Researcher: The target is a DUF6434 domain-containing protein: MDTGTRETRPPIATVRTGVELRRWYWLRTELAELAGVLGLPRGGSKEQLLERVAAVLDGAPPPAQAPRRAVGAQLEEPVGPGTVIPPGQRCGQVLRRFFTAQIGPHFRFDEHMREFVAHGTGRTFGEAVQHWYRTRDAPAGPIGQQFEYNRFTRAWFTEHPGGSQAECRAAWQRHRARPVDQRPPVRGGGGAQGAR

The starting nanobody is: QVKLQESGGGLVQPGGSLRLSCASSVPVSSLIRMGWYRQAPGKQRELVAGIIFNGYANYADSVKGRFTISRDDAKNTVFLQMNSLTTEDTAVYYCNAPDVEGYEFEDYWGQGTQVTVSS

Modeller: All structures and binding effects discussed here are computed predictions, not measurements.

Researcher: With residues numbered sequentially along each chain, what does R33F/I52V/P98T/Y103D do to the nanobody?

Modeller: It is predicted to be beneficial and becomes the reference, the design that variants are built on and compared with. In CDR1, R33 hydrogen-bonds to the backbone of target L38; F33 gives that up but keeps touching L38 and G39 and adds V37, a plausible nonpolar match. In CDR2, the smaller V52 keeps target L38 and loses V56. In CDR3, T98 meets target V37 as the proline does, while D103 reaches target P11 where the tyrosine has no steady partner.

The pose also shifts, bringing binder L47, Y56 and F105 against target G39, P61 and L34, respectively. No single substitution can take the credit.

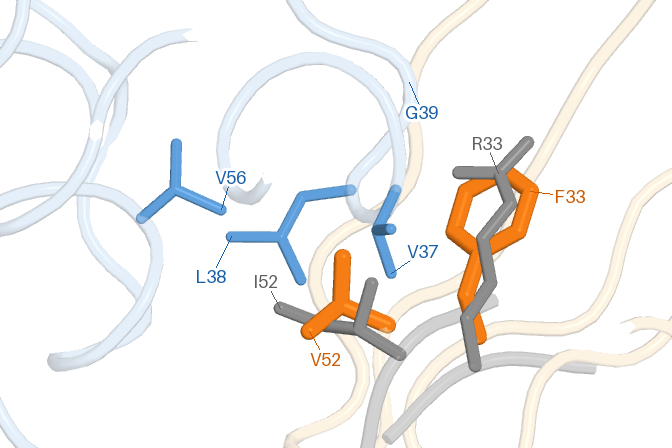
R33F and I52V near target V37, L38, G39 and V56, with old side chains gray, new ones orange and target residues blue. Only one of the repeated predictions is pictured each time, with dashes for its possible hydrogen bonds; the discussion ignores those that don't recur across predictions.

Researcher: What about V100Q, in CDR3?

Modeller: That variant ranks lower. Valine rests on target A13, and glutamine touches both A13 and T14. The extra reach does not help, perhaps because a compact nonpolar side chain suits this spot better.

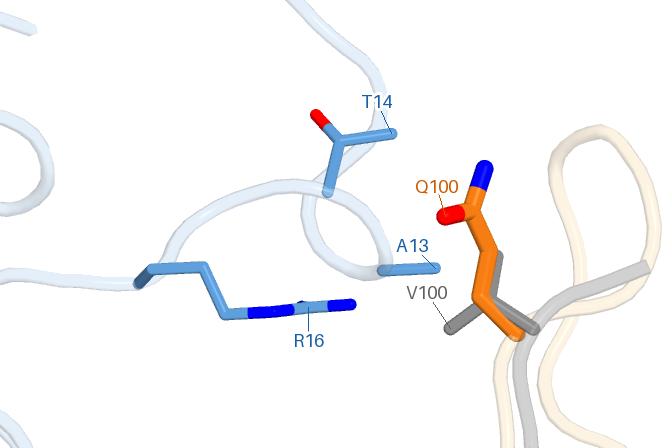
V100Q beside target A13, T14 and R16.

Researcher: And F105Y, further along that loop?

Modeller: It is predicted to be strongly deleterious. F105 lies against target A13, E33, L34 and V37, whereas the tyrosine variant cannot be placed reliably. Only a hydroxyl is added, which suggests that this largely nonpolar patch has little tolerance for extra bulk or polarity.

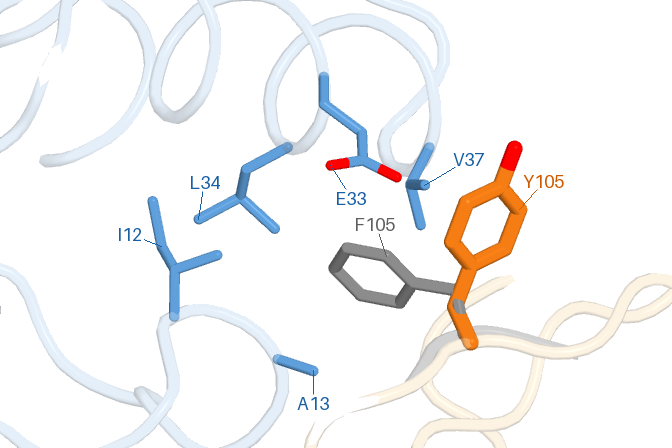
F105Y overlaid on the reference pose, with target A13, E33, L34 and V37.

Researcher: How does F53L/N58D/F105E fare?

Modeller: It ranks far lower and has no dependable pose. In the reference's CDR2, F53 contacts target R16 and L57, and N58 hydrogen-bonds to the backbone of target L38 and G39. Leucine removes a ring, aspartate lacks asparagine's hydrogen-bond donor, and E105 would bring a negative charge near target E33. Any of these could contribute.

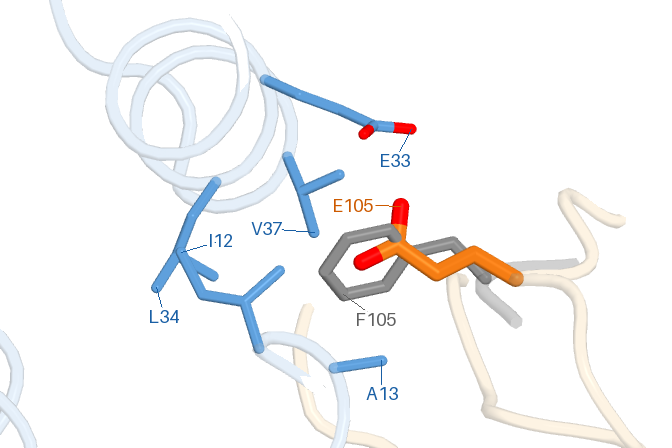
F105E placed on the reference pose, near target A13, E33, L34 and V37.

Researcher: What happens with Y56P in CDR2?

Modeller: The predicted effect is strongly negative. Binder Y56 spreads across target V56 and the loop residues A60, P61 and P62. With proline, the binding geometry is uncertain. Losing the broad aromatic face is a likely cause, though proline may also distort the binder's backbone.

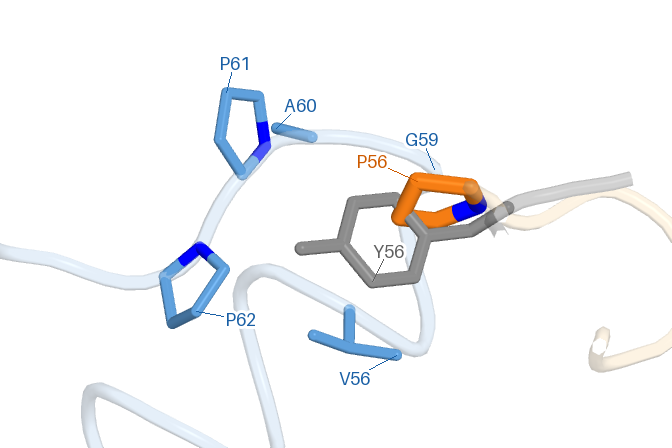
Y56P superimposed on the reference pose, beside target V56, A60, P61 and P62.

Researcher: How about F53L/N58Y/V100Y?

Modeller: This combination is far inferior by the score, with no trustworthy placement. It alters the residues facing target R16 and L57, the L38 and G39 backbone, and A13. The two tyrosines might crowd sites held by smaller residues, but their effects cannot be separated from that of F53L.

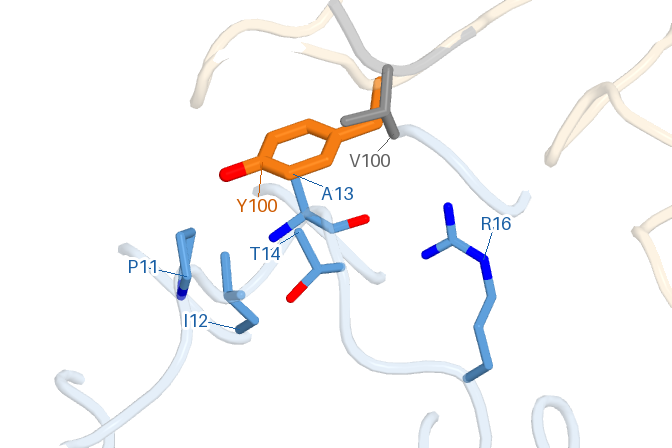
V100Y overlaid on the reference pose, near target P11, A13, T14 and R16.

Researcher: What is the prediction for I32F/V100D/D103V?

Modeller: It is predicted to be harmful. In CDR1, I32 touches target V37 and L38, and F32 extends this to R16, L34 and L57. D100 keeps target A13 and forms a salt bridge with R16, while V103 still meets target P11. However, binder F33 loses target G39, and binder F105 loses target E33. The new contacts may come at the expense of the existing fit.

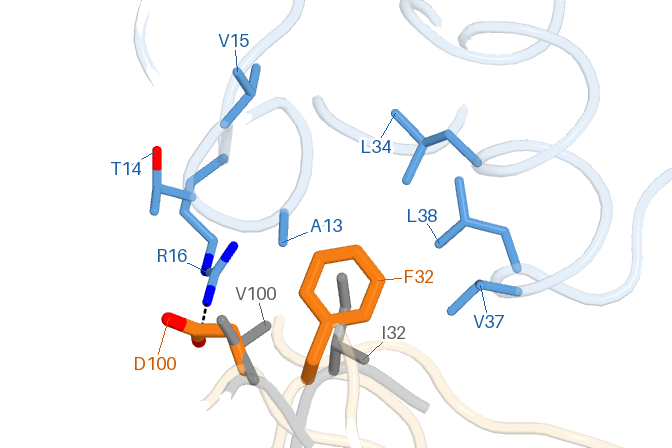
I32F and V100D with target A13, R16, L34, V37 and L38.

Researcher: What does D103G do?

Modeller: It ranks far below the reference. D103 touches target P11, and the glycine variant yields no reliable complex. That modest contact hardly explains so large a drop. Glycine allows more backbone conformations, so the effect may depend on how the surrounding sequence shapes CDR3.

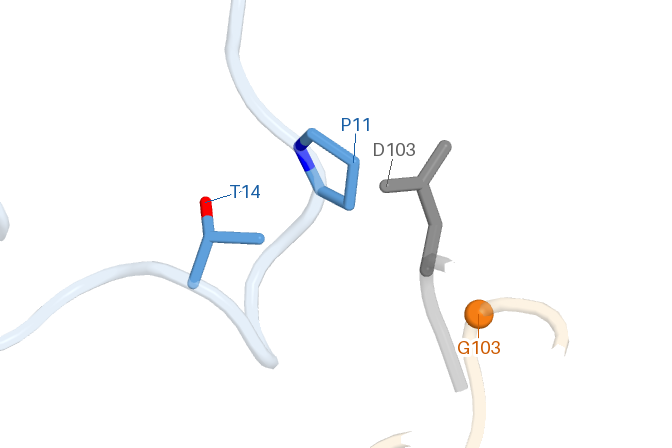
D103G set on the reference pose, beside target P11 and T14.

Researcher: And F33M/F53V/Y56M/F105N?

Modeller: That variant is predicted to be very harmful, and its position on the target is unclear. It removes the rings that cover target V37 to G39, R16 and L57, the loop around P61, and the patch around L34. Flexible, smaller or polar replacements probably cannot reproduce that packing, though the individual costs are unknown.

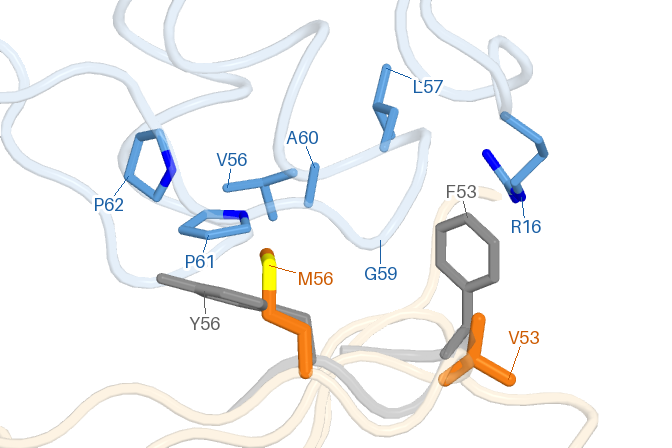
Y56M and F53V overlaid on the reference pose, with target R16, V56, L57 and G59 to P62.

Researcher: What comes of D107S, in CDR3?

Modeller: The predicted effect is positive, and this variant becomes the reference. Neither aspartate nor serine steadily touches the target, so contacts do not explain the gain. Removing a negative charge might influence the loop's shape or longer-range electrostatics.

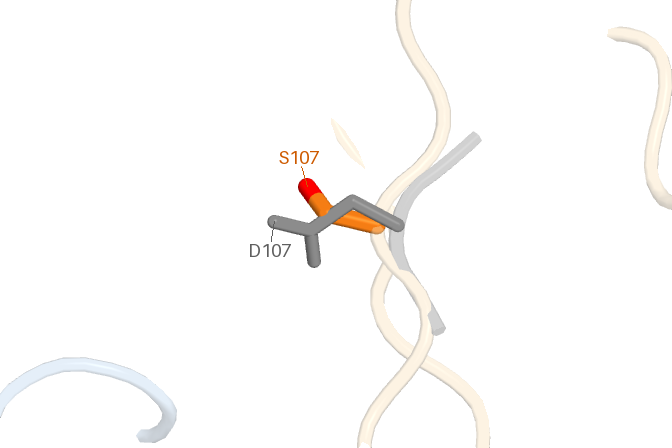
D107S, with no target residue close enough to be drawn.

Researcher: With S107 in place, what does N58G do?

Modeller: It is predicted to be neutral, and the reference keeps N58. The asparagine here hydrogen-bonds to the backbone of target G39, while glycine makes no lasting contact. That bond apparently adds little overall, perhaps because water can satisfy the same groups.

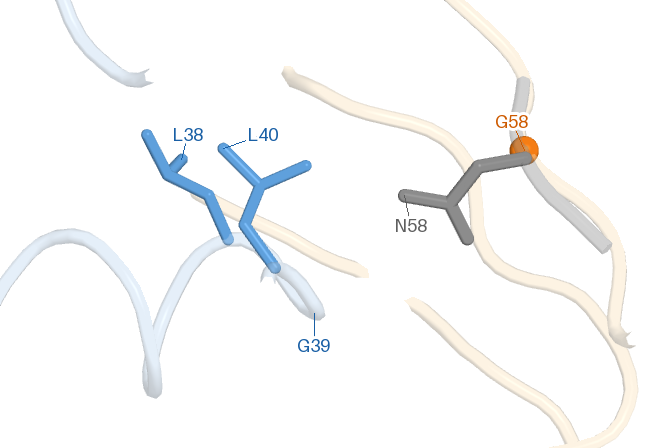
N58G next to target L38, G39 and L40.

Researcher: How does I32Q/F53E/D103N/F105L compare?

Modeller: It ranks much lower, without a credible pose. In the current reference, I32 touches target R16, F53 meets R16 and L57, D103 meets P11, and F105 covers the patch around L34. Glutamate could in principle pair with target R16, and leucine remains hydrophobic, but the set sacrifices two rings and makes position 32 polar. Lost packing is a reasonable guess.

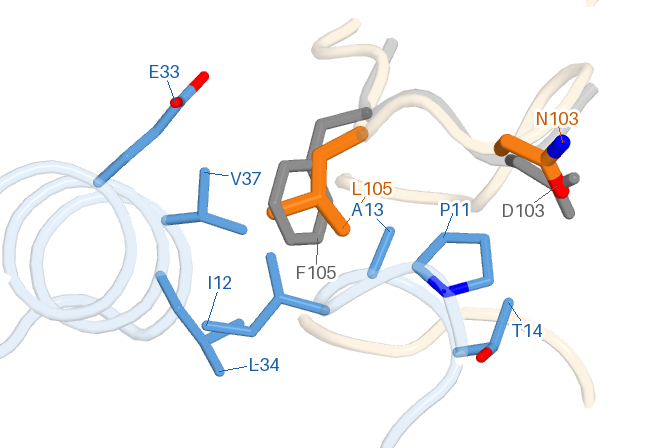
F105L and D103N with target P11, A13, E33, L34 and V37.

Researcher: What about L31F/E101P/D103G?

Modeller: It is superior by the score and becomes the reference. Binder positions 31 in CDR1 and 101 in CDR3 have no steady target contact before or after. G103 only grazes target P11, A13 and T14, where D103 rests on P11.

D103G alone ranks far lower in the earlier background, so context matters. Proline restricts the backbone and might offset the nearby glycine's freedom, but F31 and S107 are also present now, and the cause is not isolated.

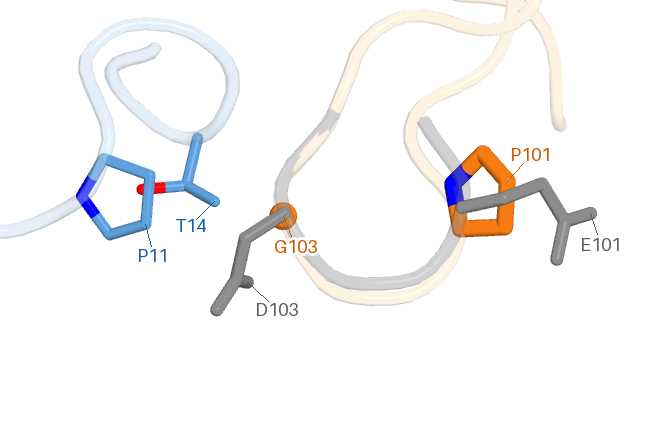
D103G and E101P near target P11 and T14.

Researcher: What does V100W do in this background?

Modeller: Its predicted effect is strongly negative. Tryptophan keeps valine's contact with target A13 and adds T14, just as glutamine does. Both single substitutions rank lower despite very different chemistry, which suggests that this position prefers a small side chain.

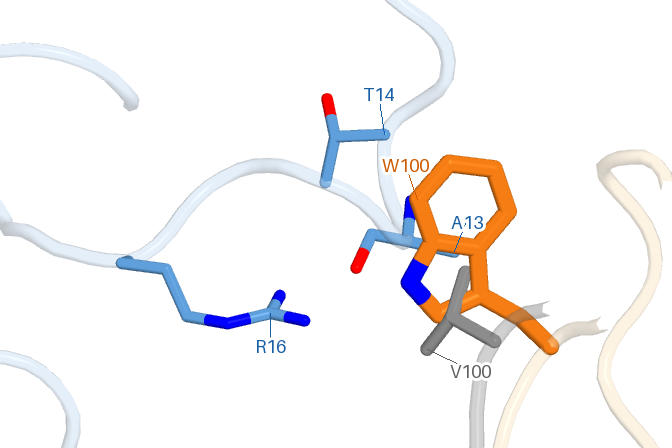
V100W beside target A13, T14 and R16.

Researcher: And V52Y/F53Q/N54F, all in CDR2?

Modeller: This variant is predicted to be highly deleterious, and its pose is unresolved. In the reference, V52 sits on target L38, F53 lies against R16 and L57, and N54 hydrogen-bonds to the backbone of target V56 and L57. Tyrosine may be too large, glutamine gives up the ring, and a phenylalanine side chain cannot form those bonds. Their separate shares are unknown.

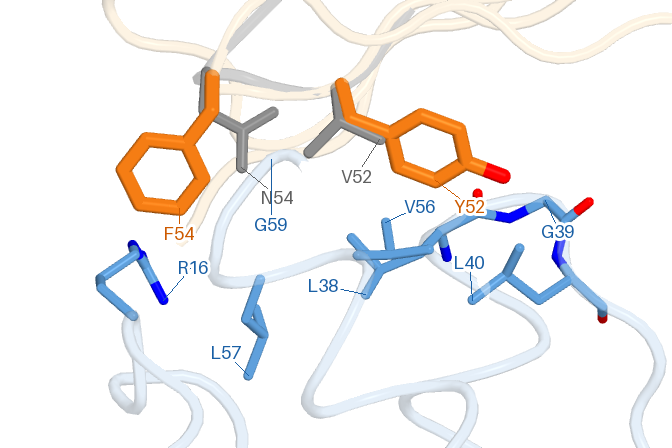
N54F and V52Y laid over the reference pose, with target L38, G39, V56 and L57.

Researcher: Which design ranks highest overall?

Modeller: The one carrying L31F/R33F/I52V/P98T/E101P/Y103G/D107S relative to the start. It ranks far higher than the starting nanobody, and its interface is predicted with confidence.

Its sequence is: QVKLQESGGGLVQPGGSLRLSCASSVPVSSFIFMGWYRQAPGKQRELVAGIVFNGYANYADSVKGRFTISRDDAKNTVFLQMNSLTTEDTAVYYCNATDVPGGEFESYWGQGTQVTVSS

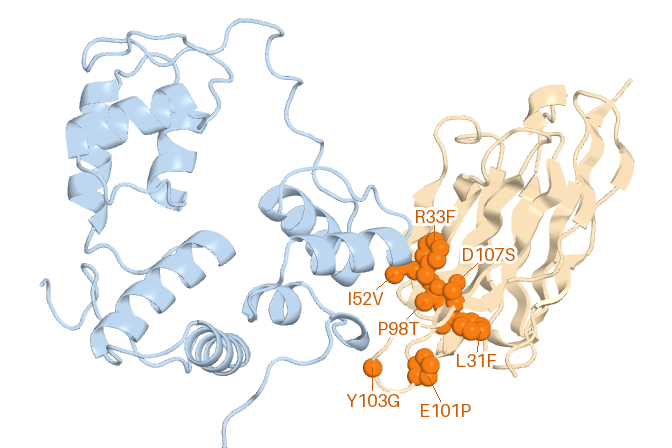
The whole final complex, with the target pale blue, the binder pale orange and side chains that differ from the start as orange spheres.

Researcher: What does this target want from a binder?

Modeller: The predictions favor aromatic side chains spread over a mostly nonpolar surface: binder F33 on target V37, L38 and G39, binder F53 on target R16 and L57, binder Y56 on target V56 and G59 to P62, and binder F105 on target A13, E33, L34 and V37. Single substitutions support Y56 and F105, while the evidence for F33 and F53 comes from combinations.

Around those rings they favor compact residues, with binder V52, T98 and V100 on target L38, V37 and A13, respectively. Binder I32 and framework L47 add aliphatic contacts with target R16 and G39. Binder N54 supplies an amide that bonds to the backbone of target V56 and L57, whereas the bond from binder N58 appears dispensable. Away from the main contacts, the predictions favor S107, and G103 in the company of F31, P101 and S107.

They disfavor a hydroxyl on binder F105, proline at 56, larger residues at 100 and removing several interface rings together. Extra contacts, even a salt bridge, are not enough to improve predicted binding.